# Side-chain choices in a minibinder against BamE

The target is outer membrane protein assembly factor BamE from a Betaproteobacteria bacterium.

Target sequence: MVLGLASCASFDGHTLVPGQSTQRDVEATMGQPADKRIGPQGETVYWYPQLPYGHASYAARIAPDGHLVAIEQRLTEANIAKVVKGVSASDVRDLLGPPYQPTVFSNLEREVWTYPMRVQGYMTPKWFVVHLSLDDHSVREAFLMDDPQYVPKGGGRRR

Starting binder: DDDDDELYVAVLHNKKTGETLRATLFKEDDGKYRLEVDYEGEERYFRFESDNADDDEDLKELTVEVLYFVAFRLYGWDDLDDDNVLFELLKQ

Modelled complex:
């Protein structure tokens, strides 16, 4: 029997208690994850991206015995700094979780991953963008840019 | 005029719509970049940064990739292949 009591009351898991809550509690509170990945030491990582509007990507780390170890916000300046040329697509997913609306620029031979995020010191969100080679799925370029929806038209053009 | 910090001029032409994006890349004083995009007479400016642009060829690639991203996300160009888009990099 599949328990169909999914809850969307808390996307960051306010009611969950590391060390006490279980995998089932995570699923009941936060719903089905967007992705499930294997973590270190046999952990299962449930991914809950809050993209594009929540500007966050949460990783719920679940121990092999099924208890919640931690819930971590992974879309951070420290983590995007690790996304450099040559990093694999798999490693990017393990760092940041699933991207928002991946797409392909076929004549550049790139798969493009987007992570809308907030950066300390800025009032408007930024877009962290990863361009992966279609040949080997490694990072060819990664850049942080202004969210185009918040850039004023014509502003600052004297420079 | 300090507009001489202009690095590249690029044009992206949409063969399906006849629309054109004209982009000029500038290097900013803080080591970041600014892409000035003219779309149908409307200008917008995007600041961006990357740790991966170590030389001129990397920077040209970065410029192309940012321009394609802007075309996709801001201007809704969703079919970016050689049959539908023409890219030209105009050198200084």
């Amino acid at each position: 029997m599949v328990l169909g009591l999914a809850s969307c009351a808390s996307f960051d898991g306010h009611t969950l208690v590391p060390g006490q809550s279980t995998q089932r509690d995570v699923e009941a509170t936060m719903g089905q994850p967007a992705d499930k990945r294997i973590g270190p030491q046999g952990e299962t990582v449930y991914w809950y991206p809050q993209l594009p509007y929540g500007h966050a990507s949460y990783a719920a780390r679940i121990a092999p015995d099924g208890h919640l170890v931690a819930i971590e916000q992974r879309l951070t300046e420290a983590n995007i700094a690790k996304v450099v040329k040559g990093v694999s697509a798999s490693d990017v997913r393990d760092l940041l979780g699933p991207p928002y609306q991946p797409t392909v620029f076929s004549n550049l031979e790139r798969e493009v991953w987007t992570y809308p995020m907030r950066v300390q010191g800025y009032m408007t969100p930024k877009w962290f963008v990863v361009h992966l080679s279609l040949d080997d799925h490694s990072v060819r370029e990664a850049f942080l840019m202004d969210d185009p929806q918040y850039v004023p038209k014509g502003g600052g053009r004297r420079r | 005029d300090d507009d001489d910090d202009e690095l590249y001029v690029a044009v992206l032409h949409n063969k399906k719509t006849g629309e054109t994006l004209r982009a000029t890349l500038f290097k900013e004083d803080d080591g970041k970049y600014r892409l000035e995009v003219d779309y149908e007479g409307e200008e917008r400016y995007f600041r961006f940064e990357s740790d991966n642009a170590d030389d001129d060829e990397d920077l040209k690639e970065l410029t192309v990739e940012v321009l394609y991203f802007v075309a996709f996300r801001l201007y809704g160009w969703d079919d970016l292949d050689d049959d539908n888009v023409l890219f030209e990099l105009l050198k200084q």

All structures and binding outcomes here are computed predictions, with no assay behind them.

## Strand 4 and helix 1

Step 1, Y45E+E65Y+R73N, is predicted to diminish binding sharply. Binder Y45 lay along target G155 to R157, which E45 hardly reaches, and Y65 gives up a salt bridge to target R110. The shorter N73 keeps target W127 but loses hydrogen bonds to target Y100, Q101 and T114. Any of these losses could contribute, and the start remains the working design.

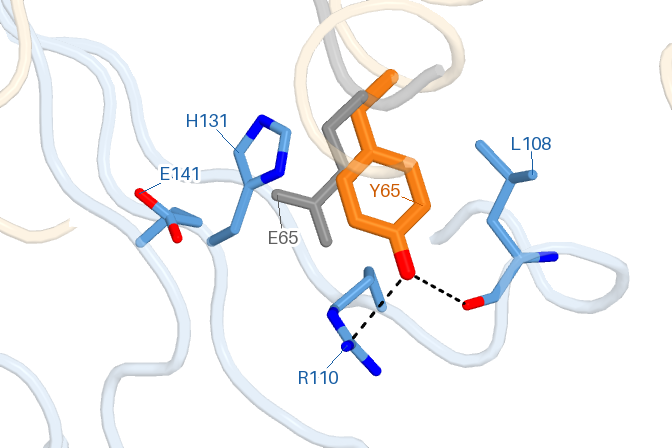
E65Y beside target L108, R110, H131 and E141, with the old side chain gray, the new one orange and target residues blue. In every panel, a dashed line is a polar contact in that particular model; only those that persist from model to model count as bonds in the text.

Step 2, F48M+N52R, leaves predicted binding about the same and is not kept. Binder position 48 shifts from target M145 to F143, while R52 loses a hydrogen bond to target K85 but adds contact with target E141. These look like even trades.

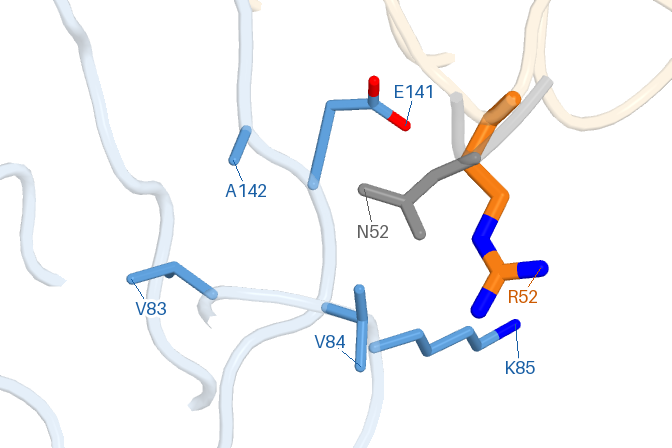
N52R near target K85 and E141.

In step 3, E42S+F46Y is expected to hurt. Serine cannot maintain binder E42's salt bridge to target K153, and Y46 keeps target M145 while losing P148 and V151. Both may loosen the strand's hold, and neither is adopted.

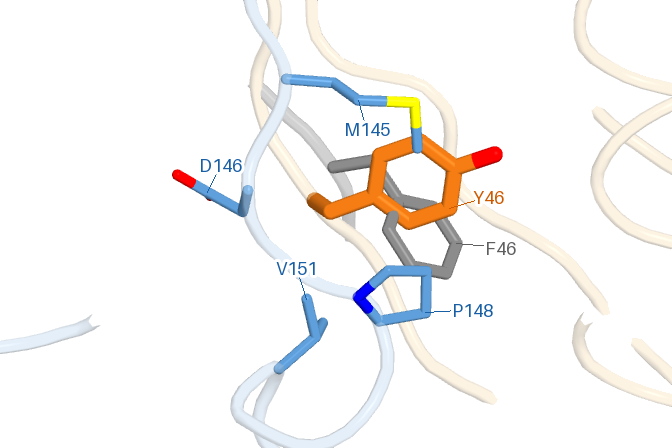
F46Y among target M145, P148 and V151.

Step 4, D58W+L80V, is predicted to impair binding severely and is discarded. Binder D58 paired with target K85, and binder L80 rested against target F105. The variant cannot be placed reliably on the target, so there are no new contacts to interpret.

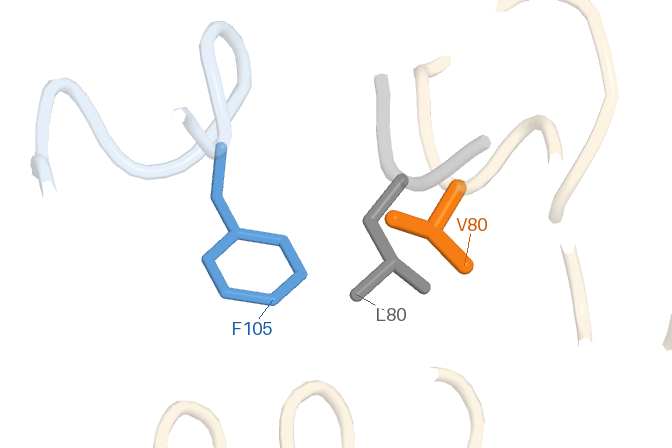
L80V beside target F105.

With step 5, Y45S+F69L, the modelled interface improves, giving a new working design. Binder L69 retains target V112, W127 and V129, leaves T114, F143 and M145, and gains F105. Binder S45 only grazes the target, while binder E43 now forms a salt bridge with target R157. Leucine may suit this hydrophobic patch, or the new ion pair may matter; the two replacements cannot be separated.

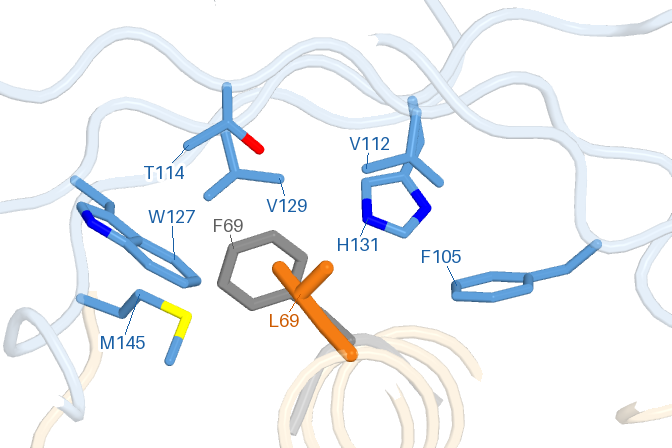
F69L among target F105, V112, W127 and V129.

## Charged contacts and the hydrophobic patch

Step 6, D38E+E43Q, has little effect on expected affinity and is set aside. Binder position 38 makes no lasting contact either way. Q43 loses the salt bridge to target R157 but keeps its backbone hydrogen bond to target G154, suggesting that the bridge is dispensable.

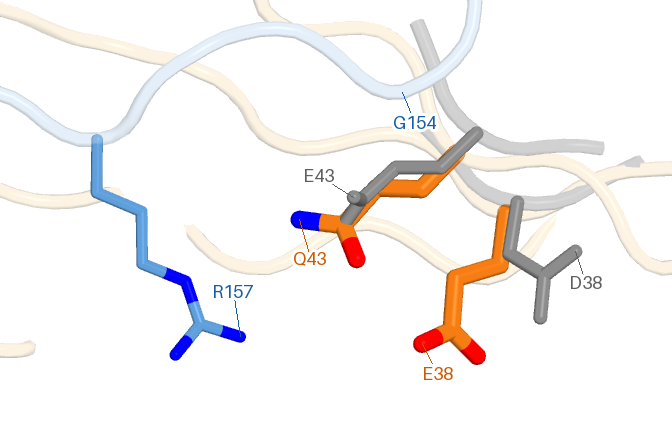
E43Q and D38E with target G154 and R157.

Step 7, E49K+E65R, is expected to reduce affinity and is dropped. Binder K49 keeps its backbone pairing with target L144 but loses the packing there and a hydrogen bond to target Y122. Binder R65 gains a salt bridge to target E141, yet puts a positive charge beside target R110, which may offset the gain.

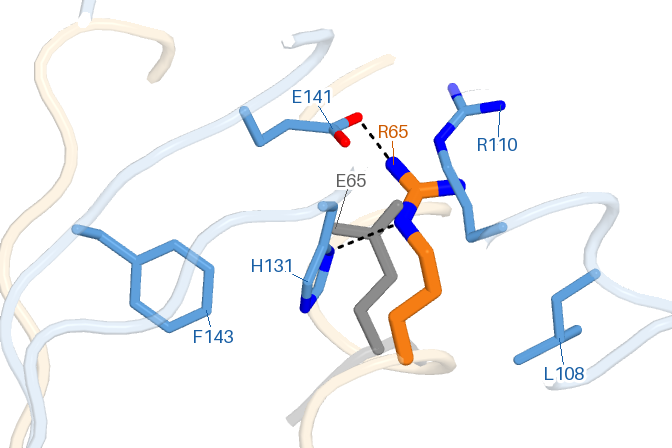
E65R near target R110, H131 and E141.

The modelled interface deteriorates in step 8, L62K+L69E+L74F, so the working design stands. Binder K62 loses contact with target F143, while F74 meets target P148 as leucine did. Binder E69 hydrogen-bonds to target T114, but holding a carboxylate against target W127, V129 and M145 probably carries a desolvation cost.

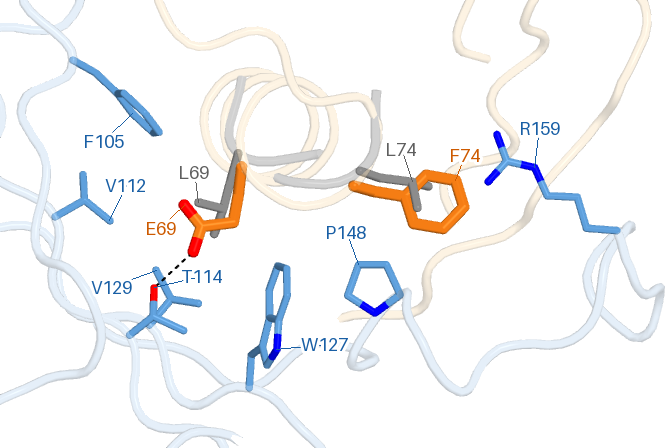
L69E and L74F with target T114, W127, V129 and P148.

Step 9, F46Y+D81E, is predicted to diminish binding and is rejected. Binder Y46 adds contact with target M145, and binder E81 reaches target F105 and S106. Only binder E43's bridge to target R157 disappears, so the contacts do not explain the decline.

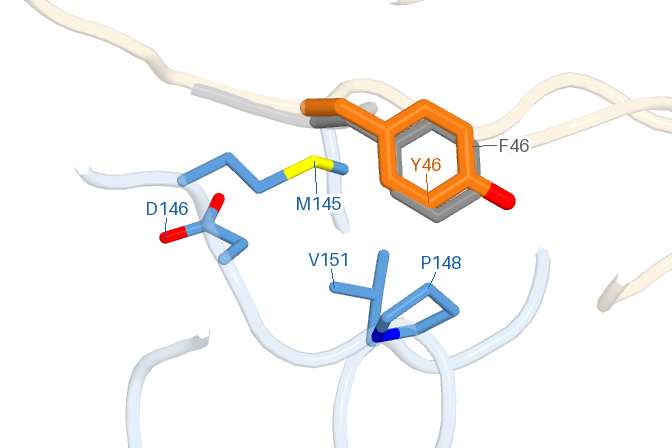
F46Y beside target M145, D146, P148 and V151.

In step 10, R44E+S45N is expected to hurt and is not retained. Binder E44 gains a salt bridge to target K153, but binder E42 loses its own, so the pairing apparently just moves. N45 remains as peripheral as serine, and the reason for the net loss is unclear.

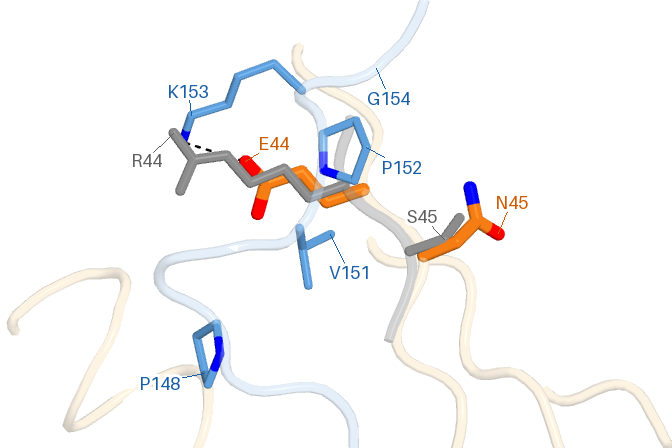
R44E and S45N near target V151 and K153.

Step 11, R47E+E49Y+E65W, leaves the modelled interface about as good as before and is not adopted. Binder E47 swaps a salt bridge with target D146 for one with K126, while staying near the aspartate's like charge. Y49 loses the hydrogen bond to target Y122. Binder W65 forfeits the bridge to target R110 but spreads onto target F105, L108 and V112, possibly compensating.

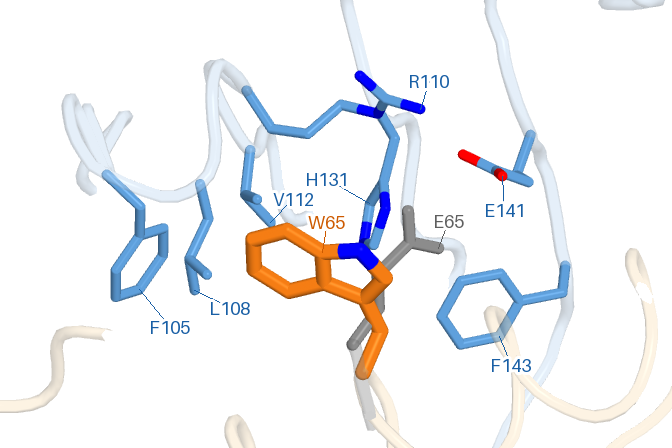
E65W among target F105, L108, R110, V112 and H131.

Step 12, S45E+R73N, is expected neither to help nor to hurt, and the working design stays. Binder E45 takes over target R157 from binder E43, and N73 keeps target W127 without arginine's hydrogen bonds to target Q101. Either those bonds matter little here or E45 makes up for them.

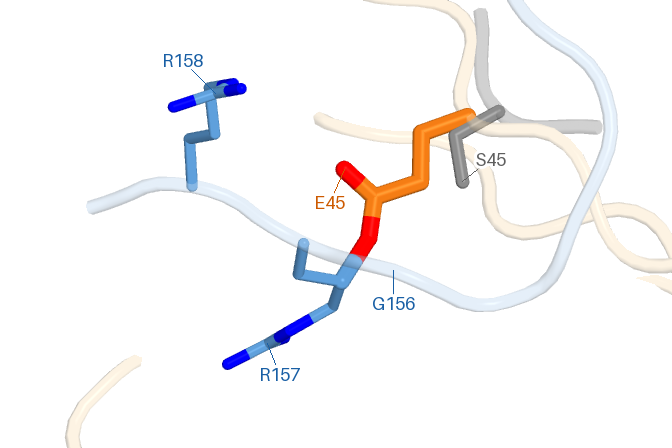
S45E beside target G156, R157 and R158.

## The helix face around target F105 and R110

Step 13, D38Q+F72H, is predicted to boost binding and is carried forward. Binder Q38 has no persistent target partner, and H72 sits against target T103 and F105 just as phenylalanine did. Elsewhere, binder F48 picks up target F143 and binder N52 hydrogen-bonds to target E141, but contacts at the replaced positions offer no explanation.

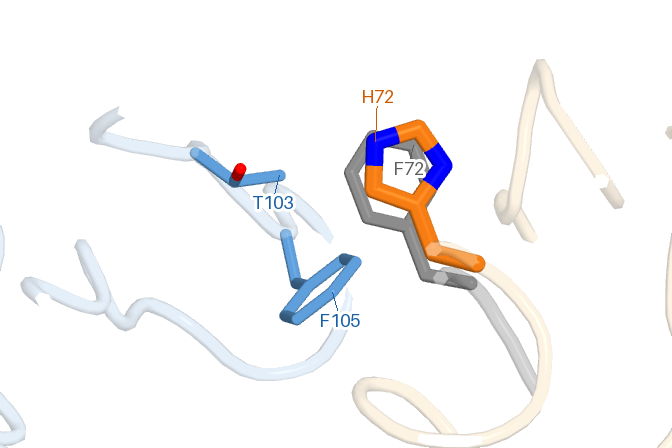
F72H against target T103 and F105.

Step 14, L62V+E65M+N84S, is expected to enhance affinity and joins the working design. Binder M65 gives up the salt bridge to target R110, still lies against target L108, R110 and H131, and adds F105 and V112. A flexible nonpolar chain plausibly suits this partly hydrophobic surface. Binder V62 keeps target E141 and F143, and binder S84 stays off the interface, though either could share the credit.

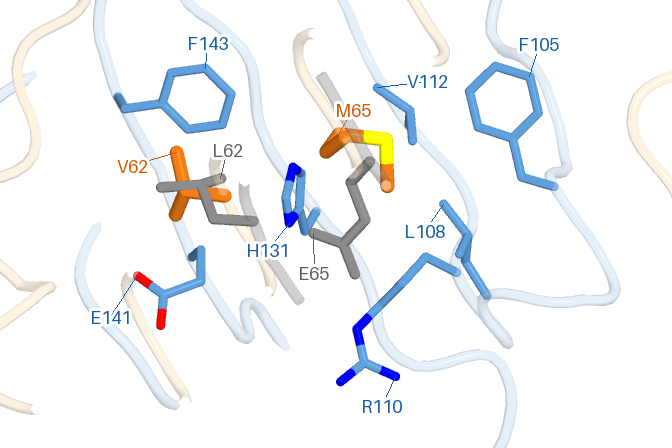
E65M and L62V with target F105, R110, V112 and F143.

In step 15, E61R+R73N is predicted to impair binding and is left out. Binder R61 turns a salt bridge with target R110 into a meeting of like charges, though it gains a hydrogen bond to the target's L108 backbone. N73 loses hydrogen bonds to target Q101 and T103, while its backbone gains one to target Q149. Repulsion and shorter reach may both contribute.

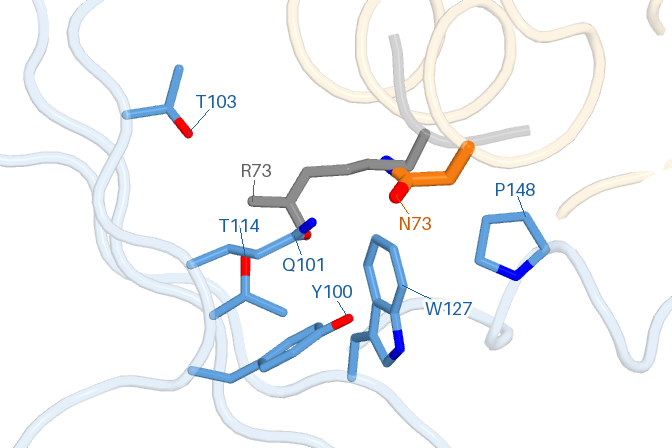
R73N near target Q101, T103 and W127.

With step 16, E49F+Y68L, the modelled interface deteriorates greatly, and both replacements are dropped. Binder Y68 covered target F105, N107 and L108 and hydrogen-bonded to N107, whereas leucine reaches only F105. Binder F49 also loses the hydrogen bond to target Y122. Since other replacements at 49 lost that bond with milder outcomes, Y68L is the likelier cause.

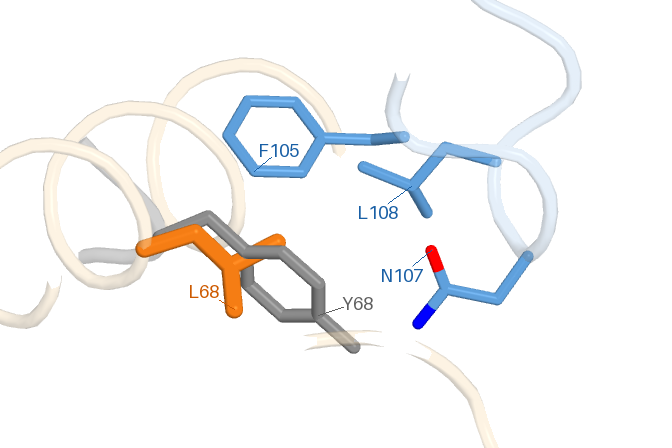
Y68L beside target F105, N107 and L108.

Step 17, R44H+F48L+R73T, is expected to reduce affinity and is not kept. Binder H44 loses target P152, while binder L48 still meets target M145. T73 retains target W127 without the hydrogen bonds to target Q101 and T103. The shorter side chains may simply reach less of the surface.

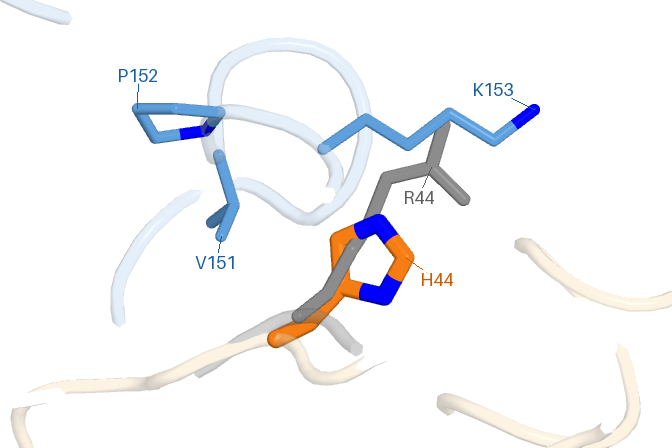
R44H beside target V151, P152 and K153.

## The interface as a whole

The best design is the one from step 14, carrying D38Q+Y45S+L62V+E65M+F69L+H72 in place of F72, together with N84S. It is predicted to bind far better than the start, and its interface is modelled with confidence.

Final binder: DDDDDELYVAVLHNKKTGETLRATLFKEDDGKYRLEVQYEGEERSFRFESDNADDDEDLKEVTVMVLYLVAHRLYGWDDLDDDSVLFELLKQ

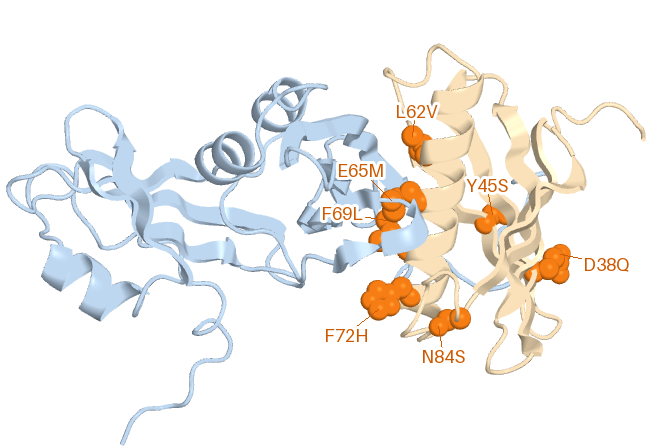
The final complex, with the target pale blue, the binder pale orange and side chains that differ from the start as orange spheres.

The predictions favor a binder that combines backbone pairing with a largely nonpolar helix face. Because every step changes several residues, preferences at single positions remain inferences.

On strand 4, the backbones of binder residues 43, 47 and 49 pair with target G154, D146 and L144. Binder R44 lies along target V151 to K153, and binder F46 and F48 cover target M145, P148 and V151. A small serine suffices at binder position 45.

On helix 1, the favored design has aliphatic residues at 62, 66 and 69 and methionine at 65, facing target F105, V112, V129 and F143. Around them, it uses tyrosine at 68 to pack against and hydrogen-bond to target N107, histidine at 72 against target F105, and a long arginine at 73 reaching target Q101 and T103. Acidic binder residues 58 and 61 complement target K85 and R110.

The predictions argue against a positive charge at binder position 61 or 65 beside target R110, charged residues at 62 and 69, tyrosine at 46, and shrinking binder Y68. The pair D58W+L80V is also strongly disfavored. Shortening binder R73 usually accompanies weaker predicted binding, although it is tolerated alongside S45E.